User: The target is an AIG2 family protein from Zymomonas mobilis.

Target sequence: MAPRQKKPDMLYFAYGANMNTERNCHKAKILTVARLPDHKLSFYAHSDIWDGGAETLIPAAGEDLWGIVYKLAAMDSDVLDIRQNAKQDGTGSYFHTPEDVMGIDGQIYSVLVYKKAALGNAEQPSDEQMADIIASAEKHGLPSEYIDGLKEITTKKARYPVPMKGSMEDFLKNFVPCEC

Starting minibinder: MRVRLTPEDQEWARLYLAYEDSGGDLPEDEDGEPIELTPEQRERARRAFRKAARAYQEAKEAEEAAQ

A model of the two together, with the target as the first chain:
């Protein structure tokens, strides 16, 4: 994906875990709720932090994928690429492409969308993983019909407490290390 | 202790969490640029994280059994 002649701030469409502004850095400006036509949320491969399928999108004629549009400074885009292990040649966990999303404000936005580079096997999201996405969708006011559809996605029980961030940090802080 | 976490394992697990946490700061090189892990480093961090997750689960289960 080549930069423009001028390098404006980047627009990013979040449709999954990154919709959660309380867990993630919330300095990025939310511009709108938007939909990406002919796509749907899906889960493939594995996310260790959630113990469930890793989120992505796949083509789905007639279905809308809802999310939010963030405005990112150029440096924040580089950080996001690193966190996503995003490689333009498809060798990482994710890659991104430009897409046109339709904002509820009536505007069309050209945005960056992250997609799994290789799908691997389908795997259900964990209960907590989907609950996080649904809570974010409700907080941002995504359409109730879309949210009802999210609630119908089959989930699985995580094998350990998820998301691991806060609990694991506390656990590791108090753990007495092995000297060997 | 059923699962053994060495100090090295703990550091790799913390590193894995830093990259998975979009709100935290990434490690930076001497020029201030975020460091990107090699595939080998990512796998090492992932293994350490999985090991730490098992240790955490075992501790939680032991705590619940002791009610």
């Amino acid at each position: 994906m080549a930069p423009r002649q001028k390098k404006p701030d980047m627009l990013y469409f979040a449709y999954g875990a990154n919709m959660n502004t309380e867990r993630n850095c919330h300095k990025a400006k939310i511009l709108t709720v938007a939909r990406l036509p002919d796509h749907k949320l899906s889960f493939y491969a594995h996310s260790d932090i959630w113990d469930g399928g890793a989120e992505t999108l796949i083509p789905a004629a007639g279905e809308d994928l809802w999310g939010i549009v963030y405005k990112l400074a150029a440096m924040d885009s580089d950080v996001l690429d690193i966190r996503q292990n995003a490689k333009q040649d498809g060798t990482g966990s994710y890659f991104h492409t430009p897409e046109d999303v339709m904002g509820i404000d009536g505007q069309i936005y050209s945005v960056l969308v992250y997609k799994k580079a290789a799908l691997g096997n389908a795997e259900q999201p964990s209960d907590e993983q989907m609950a996080d996405i649904i809570a974010s969708a409700e907080k941002h006011g995504l359409p109730s019909e879309y949210i009802d559809g999210l609630k119908e996605i089959t989930t699985k029980k995580a094998r350990y407490p998820v998301p691991m961030k806060g609990s694991m940090e506390d656990f590791l802080k108090n753990f007495v290390p092995c000297e060997c | 202790m059923r699962v053994r976490l060495t100090p090295e394992d703990q550091e790799w697990a913390r590193l894995y969490l830093a990259y998975e946490d979009s709100g935290g700061d990434l490690p930076e090189d001497e020029d201030g640029e975020p460091i990107e892990l090699t595939p080998e480093q990512r796998e090492r961090a992932r293994r350490a994280f999985r090991k730490a997750a098992r240790a955490y689960q075992e501790a939680k289960e032991a705590e619940e059994a002791a009610q």

All structures and effects discussed here are computed predictions, judged at the binding interface, and none is a measurement.

What does L26P do to the binder in the first trial?

Model: It is predicted to impair binding severely. Leu26, in a binder loop, rests against the target's Ile82 and Arg83, whereas the proline variant has no reliable placement. Proline may reach too little of that surface or distort the loop. The starting design remains the baseline.

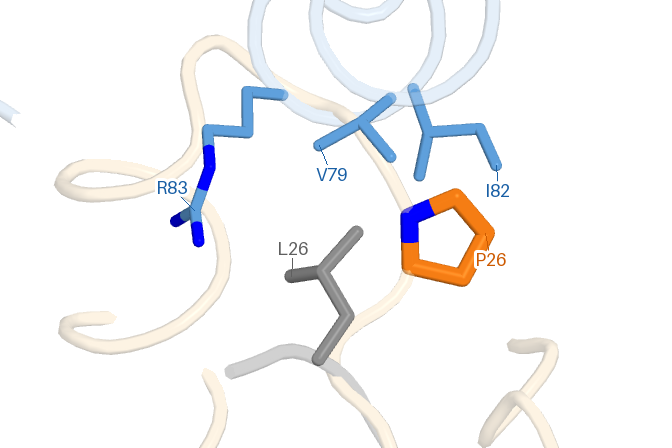
L26P overlaid on the earlier pose near target Val79, Ile82 and Arg83, with the old side chain gray, the new one orange and target residues blue. Here and below, any dashes link polar atoms that lie close in one sampled model; the description keeps to bonds found in a majority of the models.

User: What about F49Y, in the binder's second helix?

Model: Predicted affinity increases. Phe49 lies against the target's Asp48 and Met164, while tyrosine keeps Asp48 and trades Met164 for Ile49 and Met168. A ring with a polar tip may suit this mix of charged and oily neighbors, although no new hydrogen bond appears. F49Y enters the baseline.

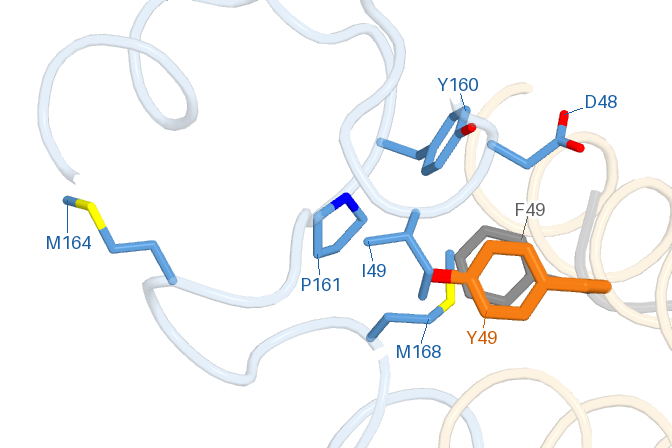
F49Y among target Asp48, Ile49, Met164 and Met168.

User: And A13M, E36K and A52G together?

Model: The variant ranks far worse and is dropped. In the baseline, Ala13 touches target Leu172, Ala52 grazes Phe171 and Leu172, and Glu36 meets Ile82 and forms a salt bridge with Lys87. The new complex is too uncertain to read. Crowding, charge reversal or a helix loosened by glycine could each contribute.

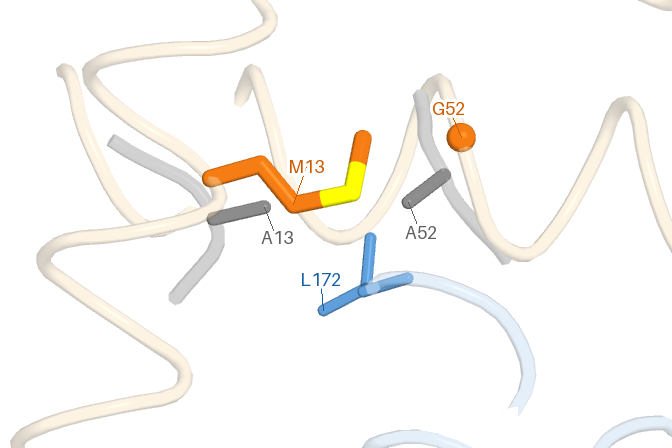
A13M and A52G overlaid on the earlier pose beside target Leu172.

User: How do L5Y, R50W and Q57H fare?

Model: Predicted binding is greatly reduced, so the baseline stays. Binder Leu5 normally contacts target Phe175, Gln57 contacts Arg159, and Arg50 pairs with Asp48. Tryptophan cannot supply that salt bridge, but with simultaneous changes and no dependable docking, the cause remains open.

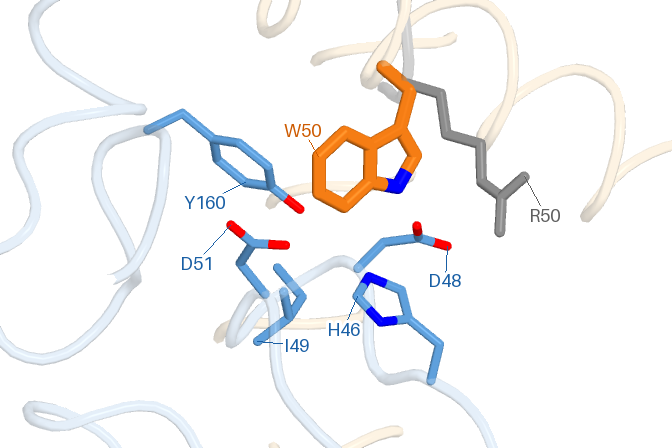
R50W overlaid on the earlier pose near target His46, Asp48 and Ile49.

User: What happens with L5T, R14F and Y56E?

Model: This combination is far inferior by the score and is discarded, with no convincing bound arrangement. It replaces the leucine against target Phe175, the arginine that hydrogen-bonds to the backbone of target Leu172, and the tyrosine lying on target Tyr160, Pro161 and Phe171. This trial cannot separate their effects.

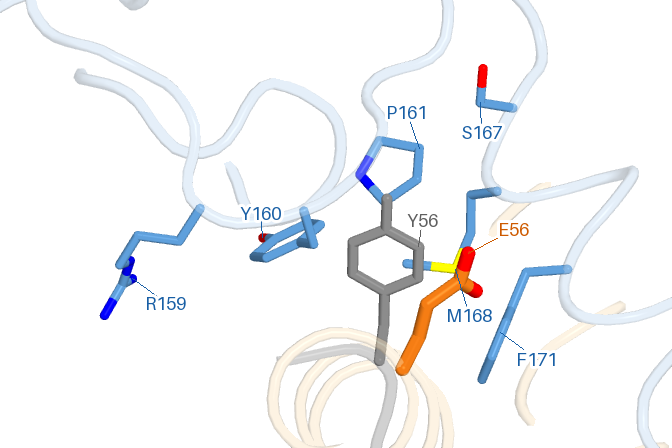
Y56E overlaid on the earlier pose near target Tyr160, Pro161 and Phe171.

User: What does D25P do in the binder's loop?

Model: It ranks worse and is not kept. Both aspartate and proline only brush the target's Arg83, and binder Leu26 even gains contact with target Val79. The contacts do not explain the decline, though a stiffer loop or the lost negative charge might.

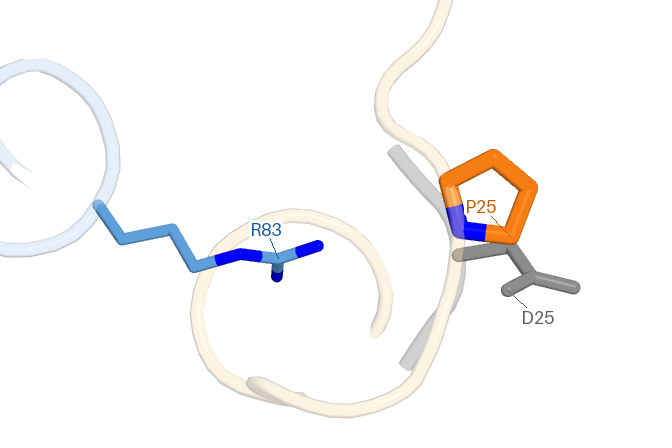
D25P beside target Arg83.

User: And P34L, further along that loop?

Model: Predicted affinity decreases, leaving the baseline as it is. Pro34 sits against target Ile82, and leucine reaches both Ile82 and Val79. The extra hydrophobic contact does not pay off, perhaps because proline helps hold the loop's shape.

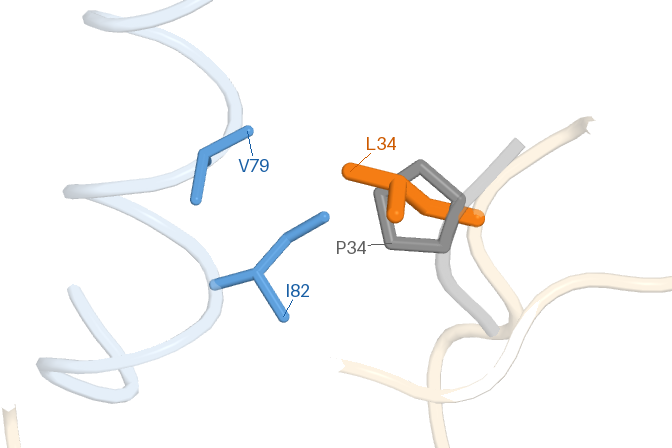
P34L next to target Val79 and Ile82.

User: What about Y56E by itself?

Model: It is predicted to impair binding greatly and is set aside. Tyr56, in the second helix, covers the target's Tyr160, Pro161 and Phe171, and with glutamate the binder finds no trustworthy position. A charged carboxylate is probably a poor replacement for a ring on this nonpolar patch. This substitution alone could account for the earlier result with L5T and R14F.

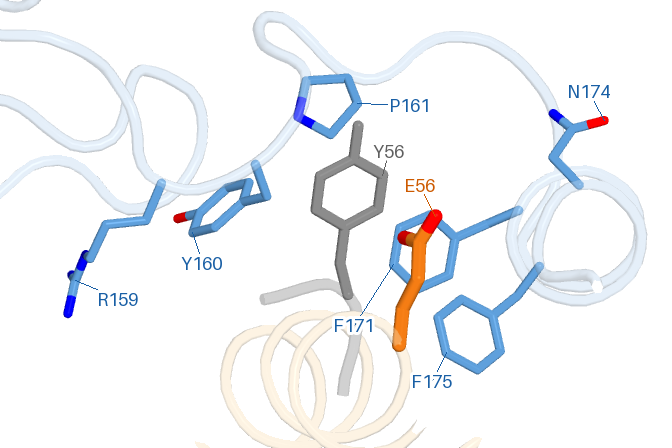
Y56E with target residues including Tyr160, Pro161 and Phe171.

User: How does R46W turn out?

Model: It ranks far below the baseline and is rejected. Arg46, also in the second helix, forms a salt bridge with target Asp48, while the tryptophan variant's placement is unresolved. A bulky neutral ring presumably suits this acidic spot less than a flexible positive side chain.

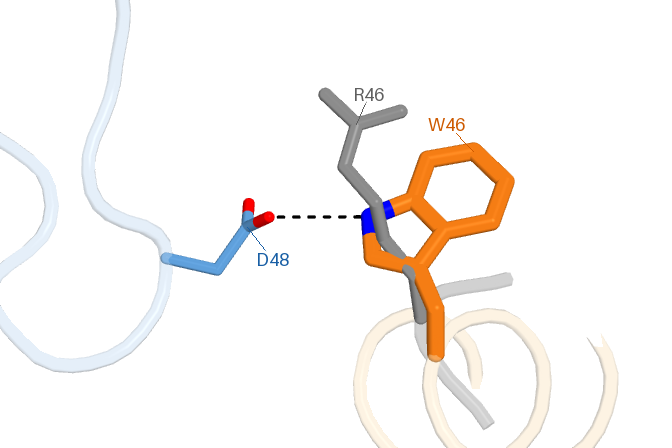
R46W near target Asp48.

User: What does A18K do in the first helix?

Model: Predicted binding is improved. Alanine and lysine make the same backbone hydrogen bond to target Arg83, and the longer side chain adds no direct contact. Elsewhere, binder Pro34 gains target Val79, while binder Arg42 loses its hydrogen bond to the backbone of target Ile82. The benefit may be indirect, as these contacts offer no clear explanation. A18K joins F49Y in the baseline.

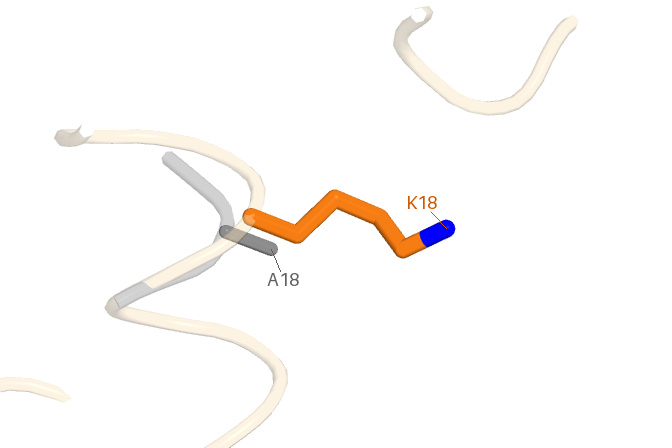
A18K, with no target residue close enough to be drawn.

User: And Y19I, next door?

Model: Predicted affinity decreases sharply, so the baseline keeps tyrosine. Its ring leans on target Ile82, whereas isoleucine instead makes a backbone hydrogen bond to Arg83. Binder Leu17 and Pro34 lose target Glu169 and Val79, while binder Pro7, Arg46 and Ala52 gain Pro177, Asp48 and Met168. In this setting, the lost packing seems to outweigh the gains.

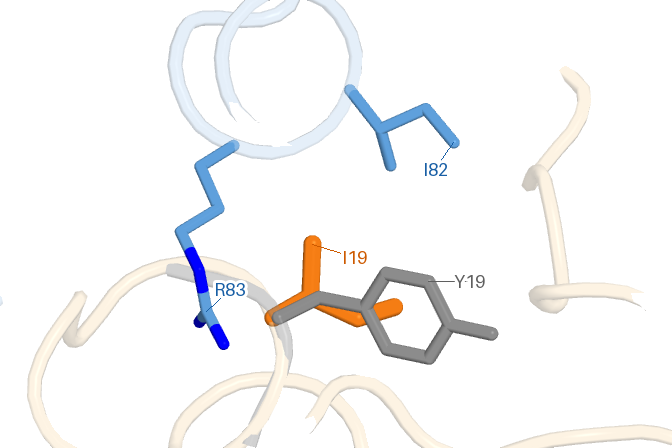
Y19I beside target Ile82 and Arg83.

User: What comes of Q10N, E33D and Y49W?

Model: The set is much inferior by the score and is not adopted. Gln10 skims target Leu172, Phe175 and Pro177, while asparagine settles on Leu172. Glu33 pairs with target Arg4 but lies near the like-charged Asp78, and aspartate makes no lasting contact.

Trp49 keeps target Asp48 and Met168 and adds Tyr160 and Met164, but loses Ile49, as does binder Tyr16. Binder Leu17 gains target Lys165. The larger ring may shift the fit unfavorably, though its effect is not isolated.

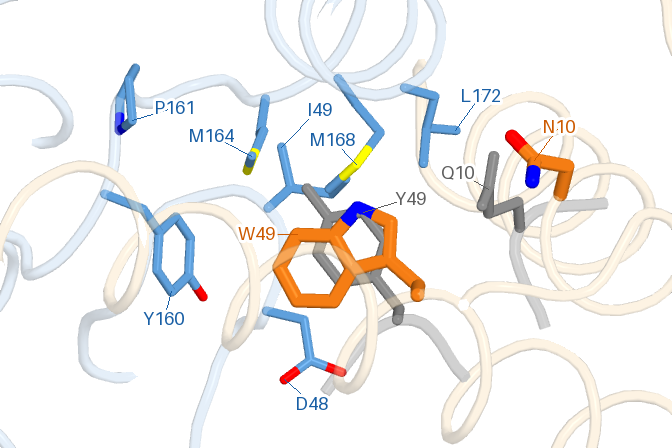
Y49W and Q10N with target residues including Asp48, Ile49, Met168 and Leu172.

User: How about K18W, Y19E and G23Y?

Model: Predicted binding is strongly reduced, and the baseline stands. Trp18 lies against target Ile82 and Arg83 but lacks the backbone hydrogen bond that Lys18 makes. Glu19 gives up tyrosine's contact with Ile82 and only grazes Arg83. Tyr23 reaches target Leu80, where glycine just brushed Arg23, Cys25 and Arg83.

Binder Arg46 gains a salt bridge to target Asp48, but binder Asp21 loses its bridge to Arg23, and binder Pro34 leaves Val79. Added bulk may disturb this region, with no single substitution clearly responsible.

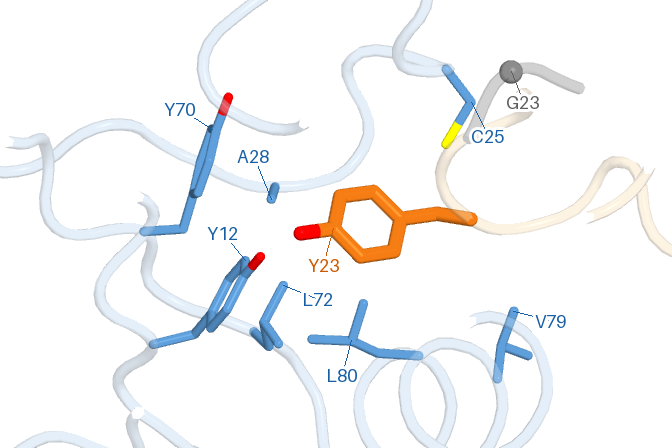
G23Y with the old binder overlaid on the new pose, near target Cys25, Val79 and Leu80.

User: What about Y16F, Y19I and E36N together?

Model: This variant ranks better and becomes the baseline. Phe16 keeps the packing on target Asp48 and Ile49 without tyrosine's hydrogen bond to Asp48. Ile19 again exchanges contact with target Ile82 for a backbone hydrogen bond to Arg83. Asn36 stays on Ile82 but gives up the salt bridge to target Lys87.

Binder Arg42 now hydrogen-bonds to the backbones of target Ile82 and Arg83, and binder Tyr56 reaches Met168, which may offset those losses. Since Y19I alone ranks far worse, its effect evidently depends on its companions, and the credit belongs to the combination.

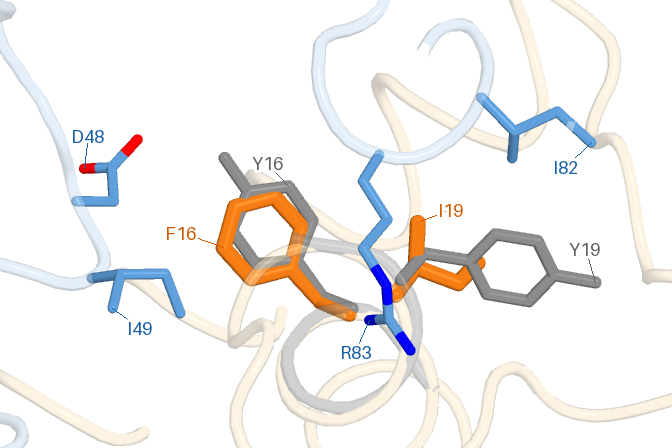
Y16F and Y19I with target Asp48, Ile49, Ile82 and Arg83.

User: What does R50K do?

Model: It is predicted to impair binding and is not retained. Both residues lie against target Asp48 and form a salt bridge with it, so the contacts do not reveal why. Arginine's broad, flat charged group may fit the carboxylate better than lysine's compact tip.

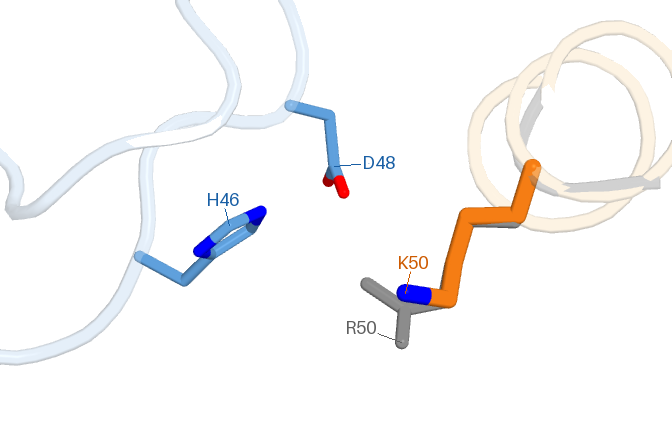
R50K near target His46 and Asp48.

User: And A53L?

Model: Predicted affinity decreases steeply, and alanine stays. Ala53, in the second helix, sits against target Tyr160, while the leucine variant yields no credible complex. There is probably too little room for a larger side chain.

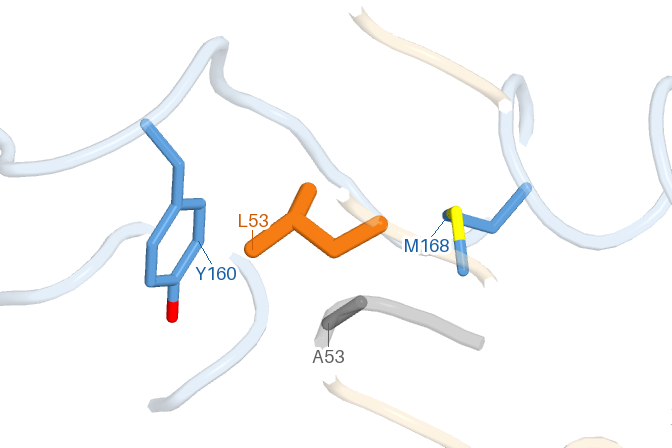
A53L beside target Tyr160 and Met168.

User: Which design ranks best overall, and what does this target want from a binder?

Model: The best carries Y16F, A18K, Y19I, E36N and F49Y. It ranks far better than the start, and its interface is predicted with confidence.

Final sequence: MRVRLTPEDQEWARLFLKIEDSGGDLPEDEDGEPINLTPEQRERARRAYRKAARAYQEAKEAEEAAQ

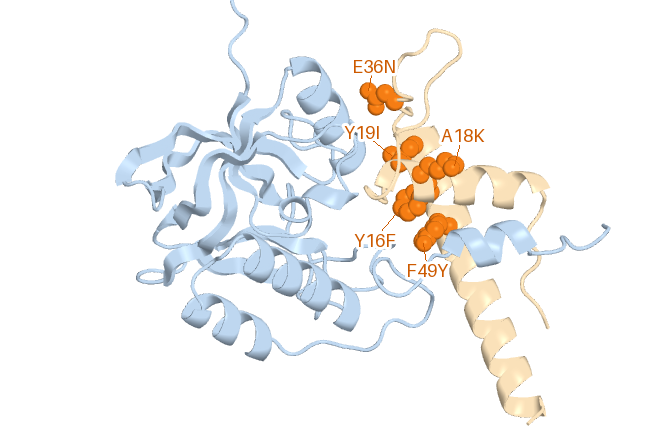
The whole final complex, with the target pale blue, the binder pale orange and side chains that differ from the start as orange spheres.

Around the target's Asp48 and Ile49, the predictions favor positive and aromatic binder residues: Arg46, Arg50 in preference to lysine, and Tyr49 in preference to phenylalanine. On the target's Tyr160, Pro161, Met168 and Phe171 patch, they favor the ring of binder Tyr56 with a small Ala53 nearby. Binder Leu5, Ala13 and Arg14 extend the interface to target Phe175 and Leu172, though none is tested alone.

At the target's Val79, Ile82 and Arg83, they favor hydrophobic packing from binder Leu26 and Pro34, in a design where Lys18, Ile19, Asp21, Gly24 and Arg42 supply hydrogen bonds involving backbone atoms. Ile19 is favored only in the company of Phe16 and Asn36.

They argue against proline at binder positions 25 and 26, leucine at 34 or 53, tryptophan at 46 and glutamate at 56. Additional contact is not enough for better predicted binding, which appears to need side chains that match the local space and charge while preserving the loop's shape.